User: The target is a DUF6166 domain-containing protein from Arcobacteraceae, possibly just one domain of it: MELPSINLFSFIFNLKKEKPKNGYFLEFNKKGSEDSRHHIFKENKVIDSRIDLKNISMGVLWGYNGAGPRQAALAILADYKNDEFALKHYEQFAIDVINKLKYDRNDFLKFTTIQDWIDNLHFTADYAELEDDKSEKY

The starting design is a 79-residue minibinder: MSELEQVEQILARLRRLYDNLDRAISEGDPESIAYVQRIYAAEEGGGVATEADYRDLKWIVFELLEKFEKRYRELKAQQ

Folding the sequences together gives this model.
């Protein structure tokens, strides 16, 4: 790890110029109140939790197995791809991606991570459909 | 100055900035806003930080805190 020079604030502002815009920023509310809300941002704009699409949990969360992470998975896939894809795949996306994010803190989920997951999902789905056809011939 | 002492000073400065960013965003605390705006103006050659700037800075400072807290633990383990 490189130690910043005596100009810590200049270092921070240089990083700000390089801040990635190629993913979702997941903001954990450290206040810890029962009414605290966590947010998911794309390019500094909060994305909708999409409880209108499916009400799994009142809020989004990540880093564990539960309703909050499933809601986050739905919201992210709906924003990244579309509503139909999100409804079909949000549970598996939670298992493979959202549940593995940093627990109890901020995290960042790159678009490339999501796209790689989608690409592998299509491969797995095609294989599973082939096996189902094979079973029907018994 | 040893690397441990340098990391301790960095953490103290990051924690102060993080706390002021957090209070400015969550509470609208005028002293915290003034603190952040002074630093922003000095580094950007003037101007006023927007809400997006506050959130960007808070995220960056949080990530740096995690990195230097890890380095601090590593250095303490070497003592």
């Amino acid at each position: 790890m490189e130690l910043p020079s005596i100009n810590l604030f200049s270092f921070i502002f240089n990083l700000k110029k390089e801040k990635p815009k190629n993913g979702y920023f997941l903001e954990f509310n450290k206040k810890g109140s029962e009414d605290s809300r966590h947010h998911i941002f794309k390019e500094n704009k909060v994305i909708d939790s999409r409880i209108d699409l499916k009400n799994i949990s009142m809020g989004v969360l990540w880093g564990y197995n539960g309703a909050g992470p499933r809601q986050a998975a739905l919201a992210i896939l709906a924003d990244y791809k579309n509503d139909e894809f999100a409804l079909k795949h949000y549970e598996q996306f939670a298992i493979d991606v959202i549940n593995k994010l940093k627990y109890d803190r901020n995290d960042f989920l790159k678009f490339t991570t999501i796209q790689d997951w989608i690409d592998n999902l299509h491969f797995t789905a095609d294989y599973a459909e082939l096996e189902d056809d094979k079973s029907e011939k018994y | 100055m040893s690397e441990l002492e340098q990391v301790e000073q960095i953490l103290a400065r990051l924690r102060r900035l993080y706390d002021n960013l957090d209070r400015a965003i969550s509470e609208g605390d005028p002293e915290s806003i003034a603190y952040v705006q002074r630093i922003y103006a000095a580094e950007e050659g003037g101007g006023v930080a927007t809400e997006a700037d506050y959130r960007d800075l808070k995220w960056i400072v949080f990530e740096l805190l995690e990195k230097f807290e890890k380095r601090y633990r590593e250095l303490k383990a070497q003592q």

How does it sit on the target?

Expert: Every structure and outcome here is a computed prediction, with no binding measurements behind it. The binder's three helices meet a greasy helical stretch of the target, including Leu8, Phe9, Ile12 and Phe13. Binder helix 3 also reaches the target's strand residues Phe25 and Phe108, and forms salt bridges with target residues such as Lys16, Glu27 and Lys102.

User: What does the first step, V7F with K58R, do?

Expert: Predicted binding is much stronger, and this becomes the incumbent. In helix 1, Val7 only grazes target Leu3, whereas Phe7 rests against it. In helix 3, Lys58 hardly reaches target Glu27, but Arg58 forms a salt bridge with it and lies against target Phe25. Both larger side chains plausibly close gaps, though neither can take sole credit.

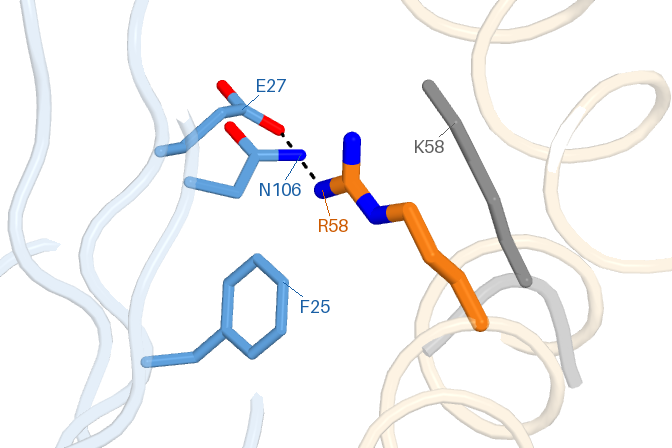
K58R near target Phe25, Glu27 and Asn106, with the old side chain gray, the new one orange and target residues blue. In every panel, a dashed line is a polar contact in that particular model; some don't hold up in repeat predictions, and the text doesn't count them.

User: And L64A, in helix 3?

Expert: It weakens predicted binding. Leu64 nestles against target Phe11 and Leu15, while alanine only brushes target Ile12. The methyl group probably leaves this hydrophobic patch underfilled, so leucine stays.

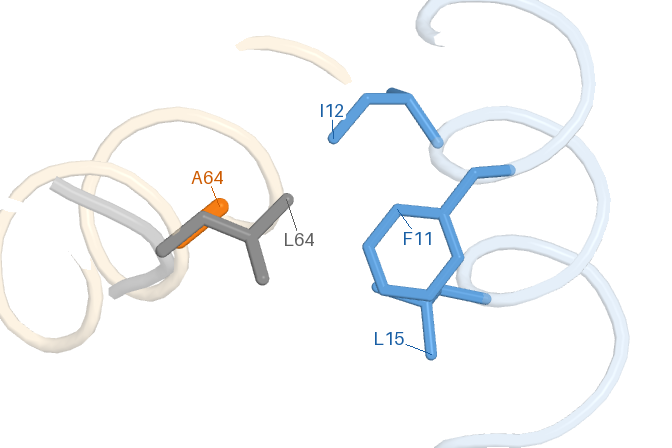
L64A with target Phe11, Ile12 and Leu15.

User: What about Y40F with L57M?

Expert: Predicted binding is much weaker, and both are dropped. Position 40, in helix 2, still meets target Phe13, and position 57, in helix 3, still meets target Phe13 and Lys16. These unchanged contacts do not explain the loss or show which mutation causes it.

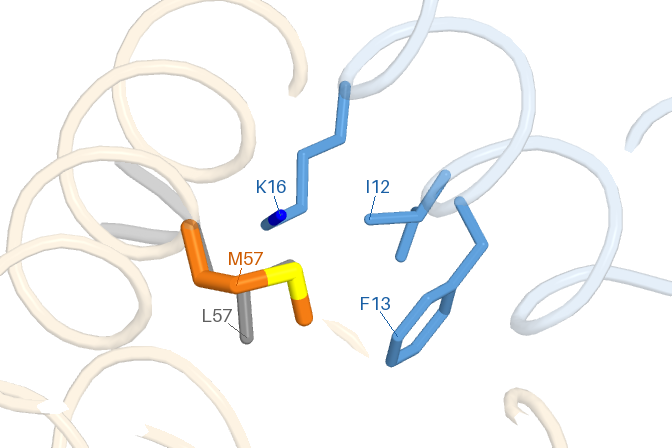
L57M beside target Ile12, Phe13 and Lys16.

User: How does R13Q, in helix 1, fare?

Expert: Predicted binding is about the same, so the incumbent stands. Glutamine keeps arginine's contact with target Leu8, adds target Pro4 and hydrogen-bonds to the backbone of target Ser5. Meanwhile, binder Phe7 and Ile10 lose contact with target Leu3 and Pro4 respectively, which may offset those gains.

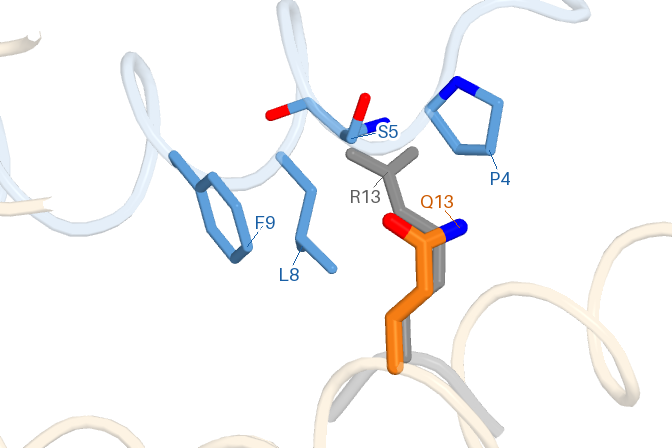
R13Q among target Pro4, Ser5, Leu8 and Phe9.

User: And R13M together with L64F?

Expert: The pair makes predicted binding much weaker and is discarded. Met13 keeps target Leu8 and adds Ser5; Phe64 keeps target Phe11 and Leu15 and adds Ile12. However, binder Phe7, Ile10 and Ile60 lose contacts. A bulky ring at 64 might push the surfaces apart, but the methionine could also be responsible.

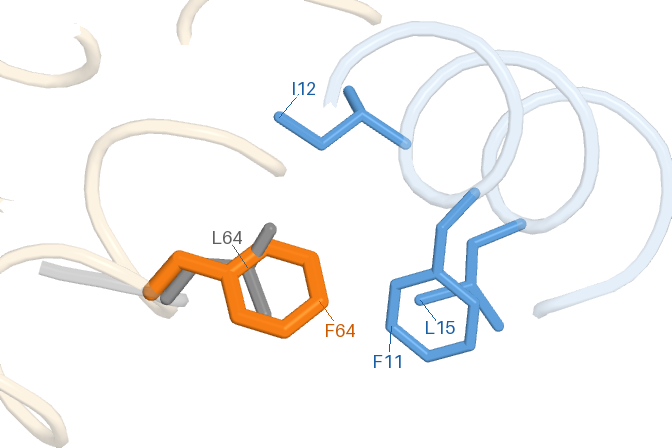
L64F against target Phe11, Ile12 and Leu15.

User: What happens with W59E, in helix 3?

Expert: Predicted binding is stronger, making this the incumbent. Trp59 spreads across target Lys21, Gly23, Tyr24, Phe25, Glu43 and Phe108. Glutamate retains only the phenylalanines, while binder Ile10 gains target Leu8 and binder Glu63 hydrogen-bonds to target Asn22. Perhaps tryptophan crowds this region, and a slimmer, polar residue lets the binder settle.

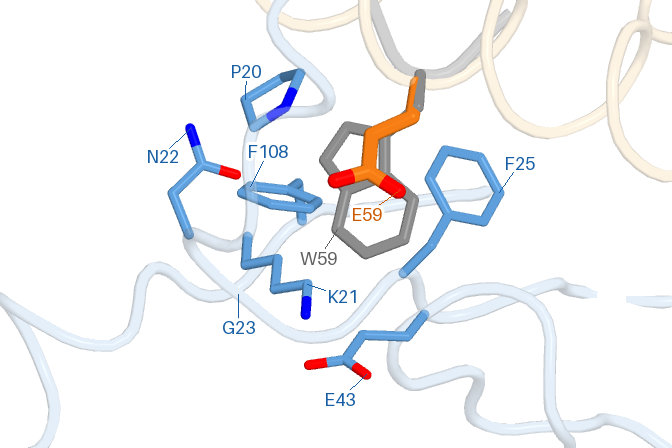
W59E with surrounding target residues, including Lys21, Gly23, Phe25 and Phe108.

User: What do L17Y and E63L do together?

Expert: They strengthen predicted binding, and both join the incumbent. In helix 1, Leu17 touches target Phe9, and tyrosine extends that to Ile12. In helix 3, Leu63 gives up glutamate's hydrogen bond to target Asn22 but stays against target Phe108. Both may suit their greasy partners better, though their contributions cannot be separated.

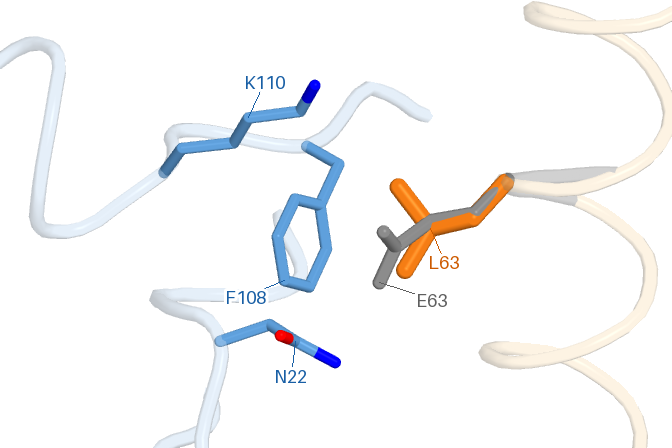
E63L near target Asn22, Phe108 and Lys110.

User: And R13W?

Expert: Predicted binding becomes much weaker, so arginine stays. Tryptophan reaches beyond target Leu8 to Phe9 and Ile12, yet binder Ala52, Lys67 and Phe68 lose contacts with target Asn44, Met1 and Pro4 respectively. The large ring may shift the whole binder, costing more than it gains locally.

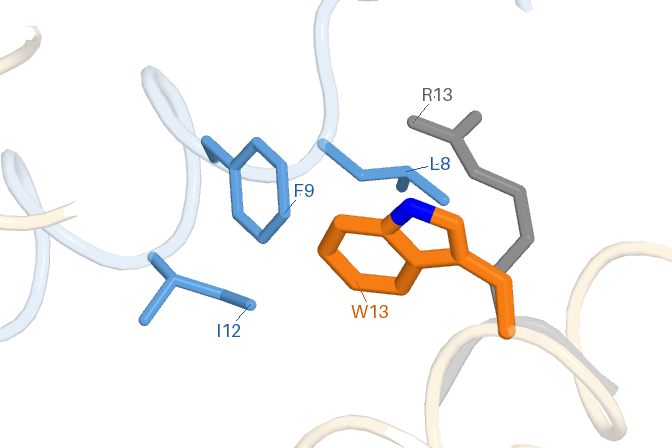
R13W beside target Leu8, Phe9 and Ile12.

User: How about Y40H with A52E?

Expert: There is little change in predicted binding, and neither is kept. Histidine lies against target Phe13 as tyrosine does. In helix 3, Ala52's backbone hydrogen bond to target Asn44 gives way to a glancing contact from glutamate, apparently at little cost.

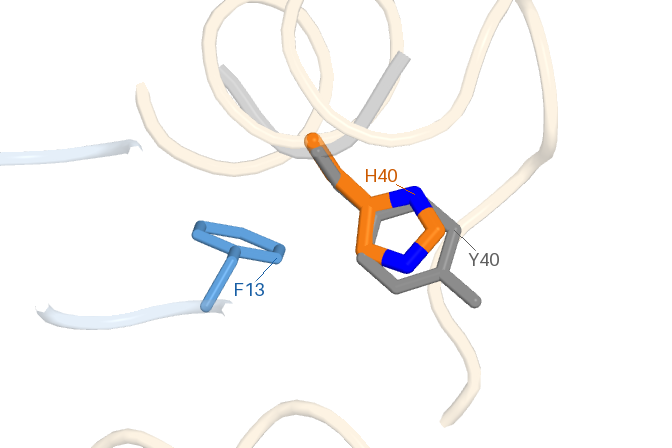
Y40H next to target Phe13.

User: What does R13Q do in the current incumbent?

Expert: Predicted binding holds level, and the mutation is left out. Both side chains simply touch target Leu8, suggesting that the positive charge is dispensable.

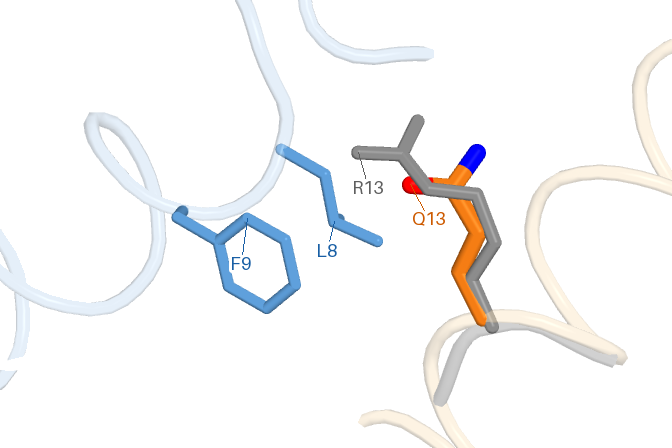
R13Q with target Leu8 and Phe9.

User: And A52E alone?

Expert: It leaves predicted binding essentially unchanged, so alanine remains. The hydrogen bond to target Asn44 survives this time. It uses the binder's backbone, which either residue can supply.

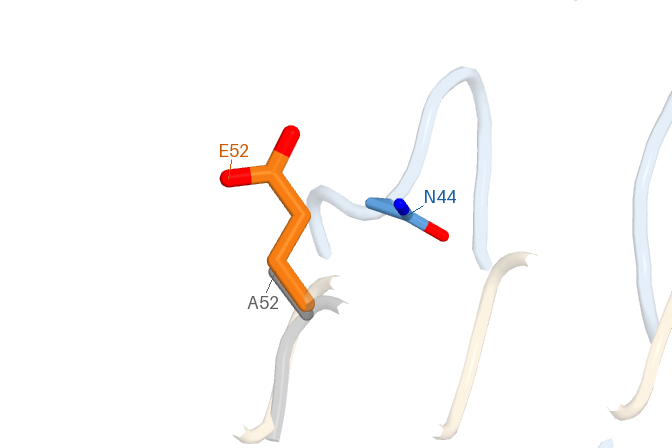
A52E beside target Asn44.

User: What about R13Q with S32A?

Expert: Predicted binding is much as before, and the incumbent stays. Gln13 preserves the contact with target Leu8. Position 32, in helix 2, has no consistent target partner as serine or alanine.

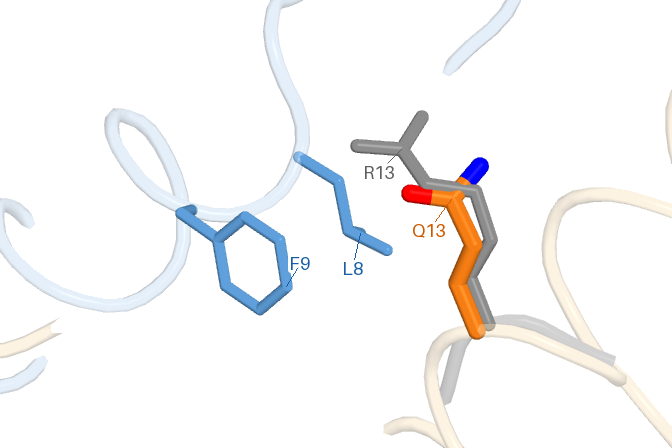
R13Q near target Leu8 and Phe9.

User: How do Y17E and E66L fare?

Expert: Predicted binding turns much weaker, and both are rejected. Glu17 keeps target Phe9 but loses Ile12, and puts a charge beside a greasy surface. In helix 3, Leu66 removes glutamate's like-charge approach to target Asp107, but also its salt bridge with target Lys102. Either mutation could account for the drop.

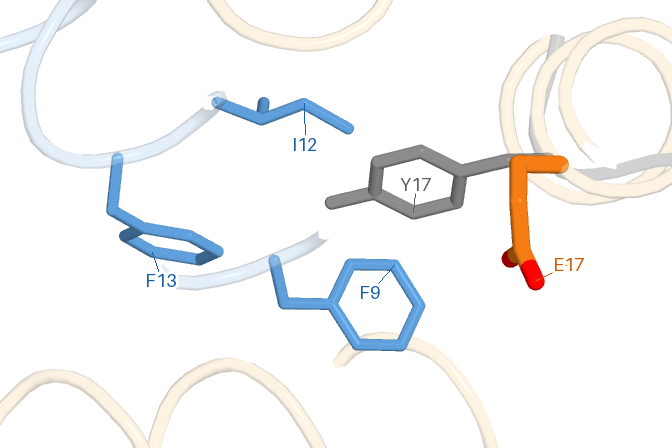
Y17E with target Phe9, Ile12 and Phe13.

User: And R58L with K67I, both in helix 3?

Expert: Much weaker binding is predicted, so neither carries forward. Leu58 still touches target Phe25 but cannot form arginine's salt bridge with target Glu27. Ile67 loses lysine's contact with target Met1, and binder Phe68 lets go of target Met1 and Pro4. Both sites plausibly contribute.

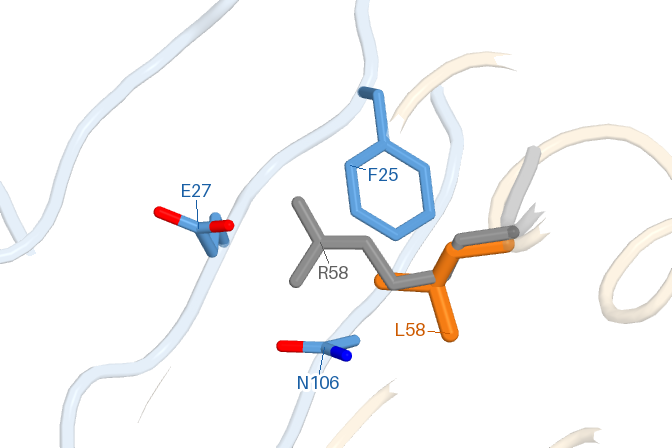
R58L near target Phe25, Glu27 and Asn106.

User: What does D19E, in helix 1, do?

Expert: Predicted binding hardly moves, and aspartate stays. The charge is conserved, and neither side chain has a lasting target contact.

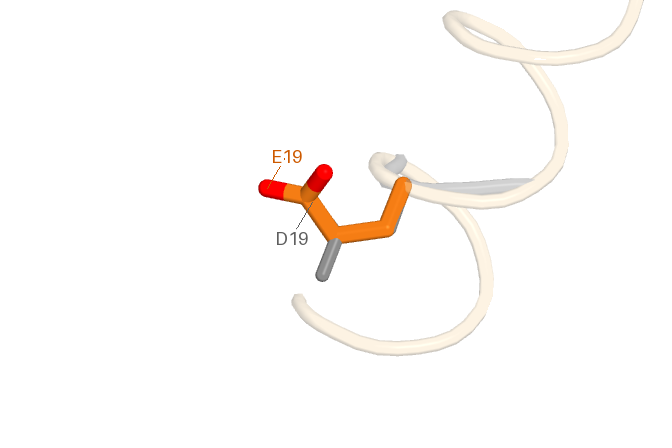
D19E, with no target residue close enough to be drawn.

User: And S26T, also in helix 1?

Expert: It makes no appreciable difference to predicted binding and is not adopted. Serine skims target Lys31, whereas threonine leans on target Glu27. Binder Arg55 loses its salt bridge to that glutamate, so the effects may cancel.

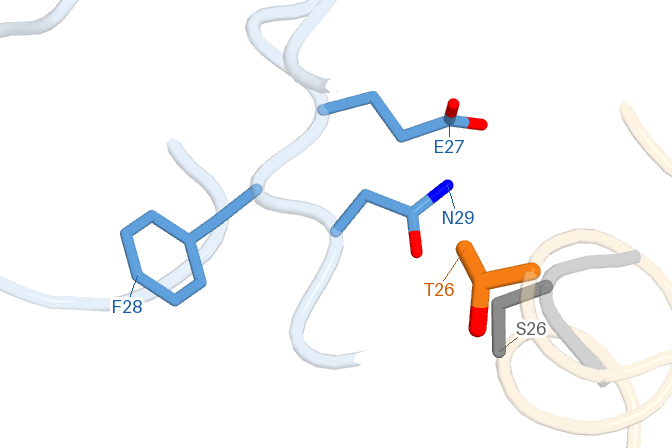
S26T beside target Glu27, Phe28 and Asn29.

User: Which design comes out best overall?

Expert: The one carrying V7F, L17Y, K58R, W59E and E63L, whose interface is confidently modelled and whose predicted binding is much stronger than the starting design's: MSELEQFEQILARLRRYYDNLDRAISEGDPESIAYVQRIYAAEEGGGVATEADYRDLREIVFLLLEKFEKRYRELKAQQ

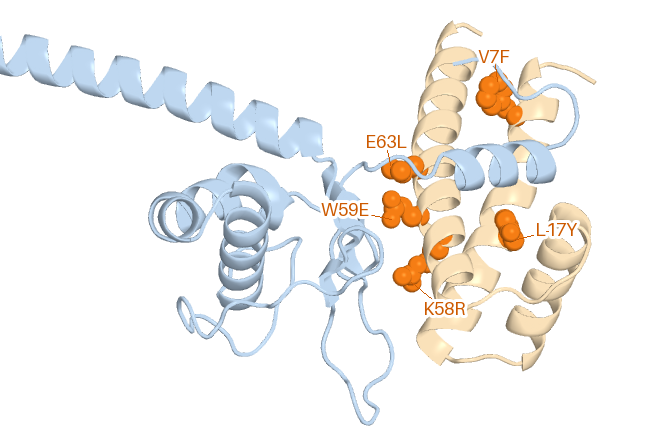
The whole final complex, with the target pale blue, the binder pale orange and side chains that differ from the start as orange spheres.

User: So what does this target want from a binder?

Expert: The predictions favor well-fitted hydrophobic cover for its helical stretch. Binder Ile10 and Leu14 cover target Leu8; binder Tyr17, Ile39, Tyr40, Leu57, Ile60 and Val61 surround target Phe9, Ile12, Phe13 and Leu15. Position 64 prefers leucine to alanine against target Phe11 and Leu15. Binder Phe7 meets target Leu3, and binder Phe62 and Leu63 meet target Phe108.

Around that core, the favored design pairs opposite charges: binder Arg55 and Arg58 with target Glu27, binder Asp53 with target Lys16, and binder Glu66 with target Lys102. Support for positions 7, 17, 58, 63 and 66 comes only from paired mutations, and several other interface positions are never varied.

The predictions argue against tryptophan at binder positions 13 and 59, even though it touches more of the target. Arginine or glutamine suits 13, and glutamate suits 59. They also disfavor Y40F with L57M, R13M with L64F, and the pairs that strip the salt bridges at 58 or 66. The mutations tried at 19, 26, 32 and 52 offer little either way.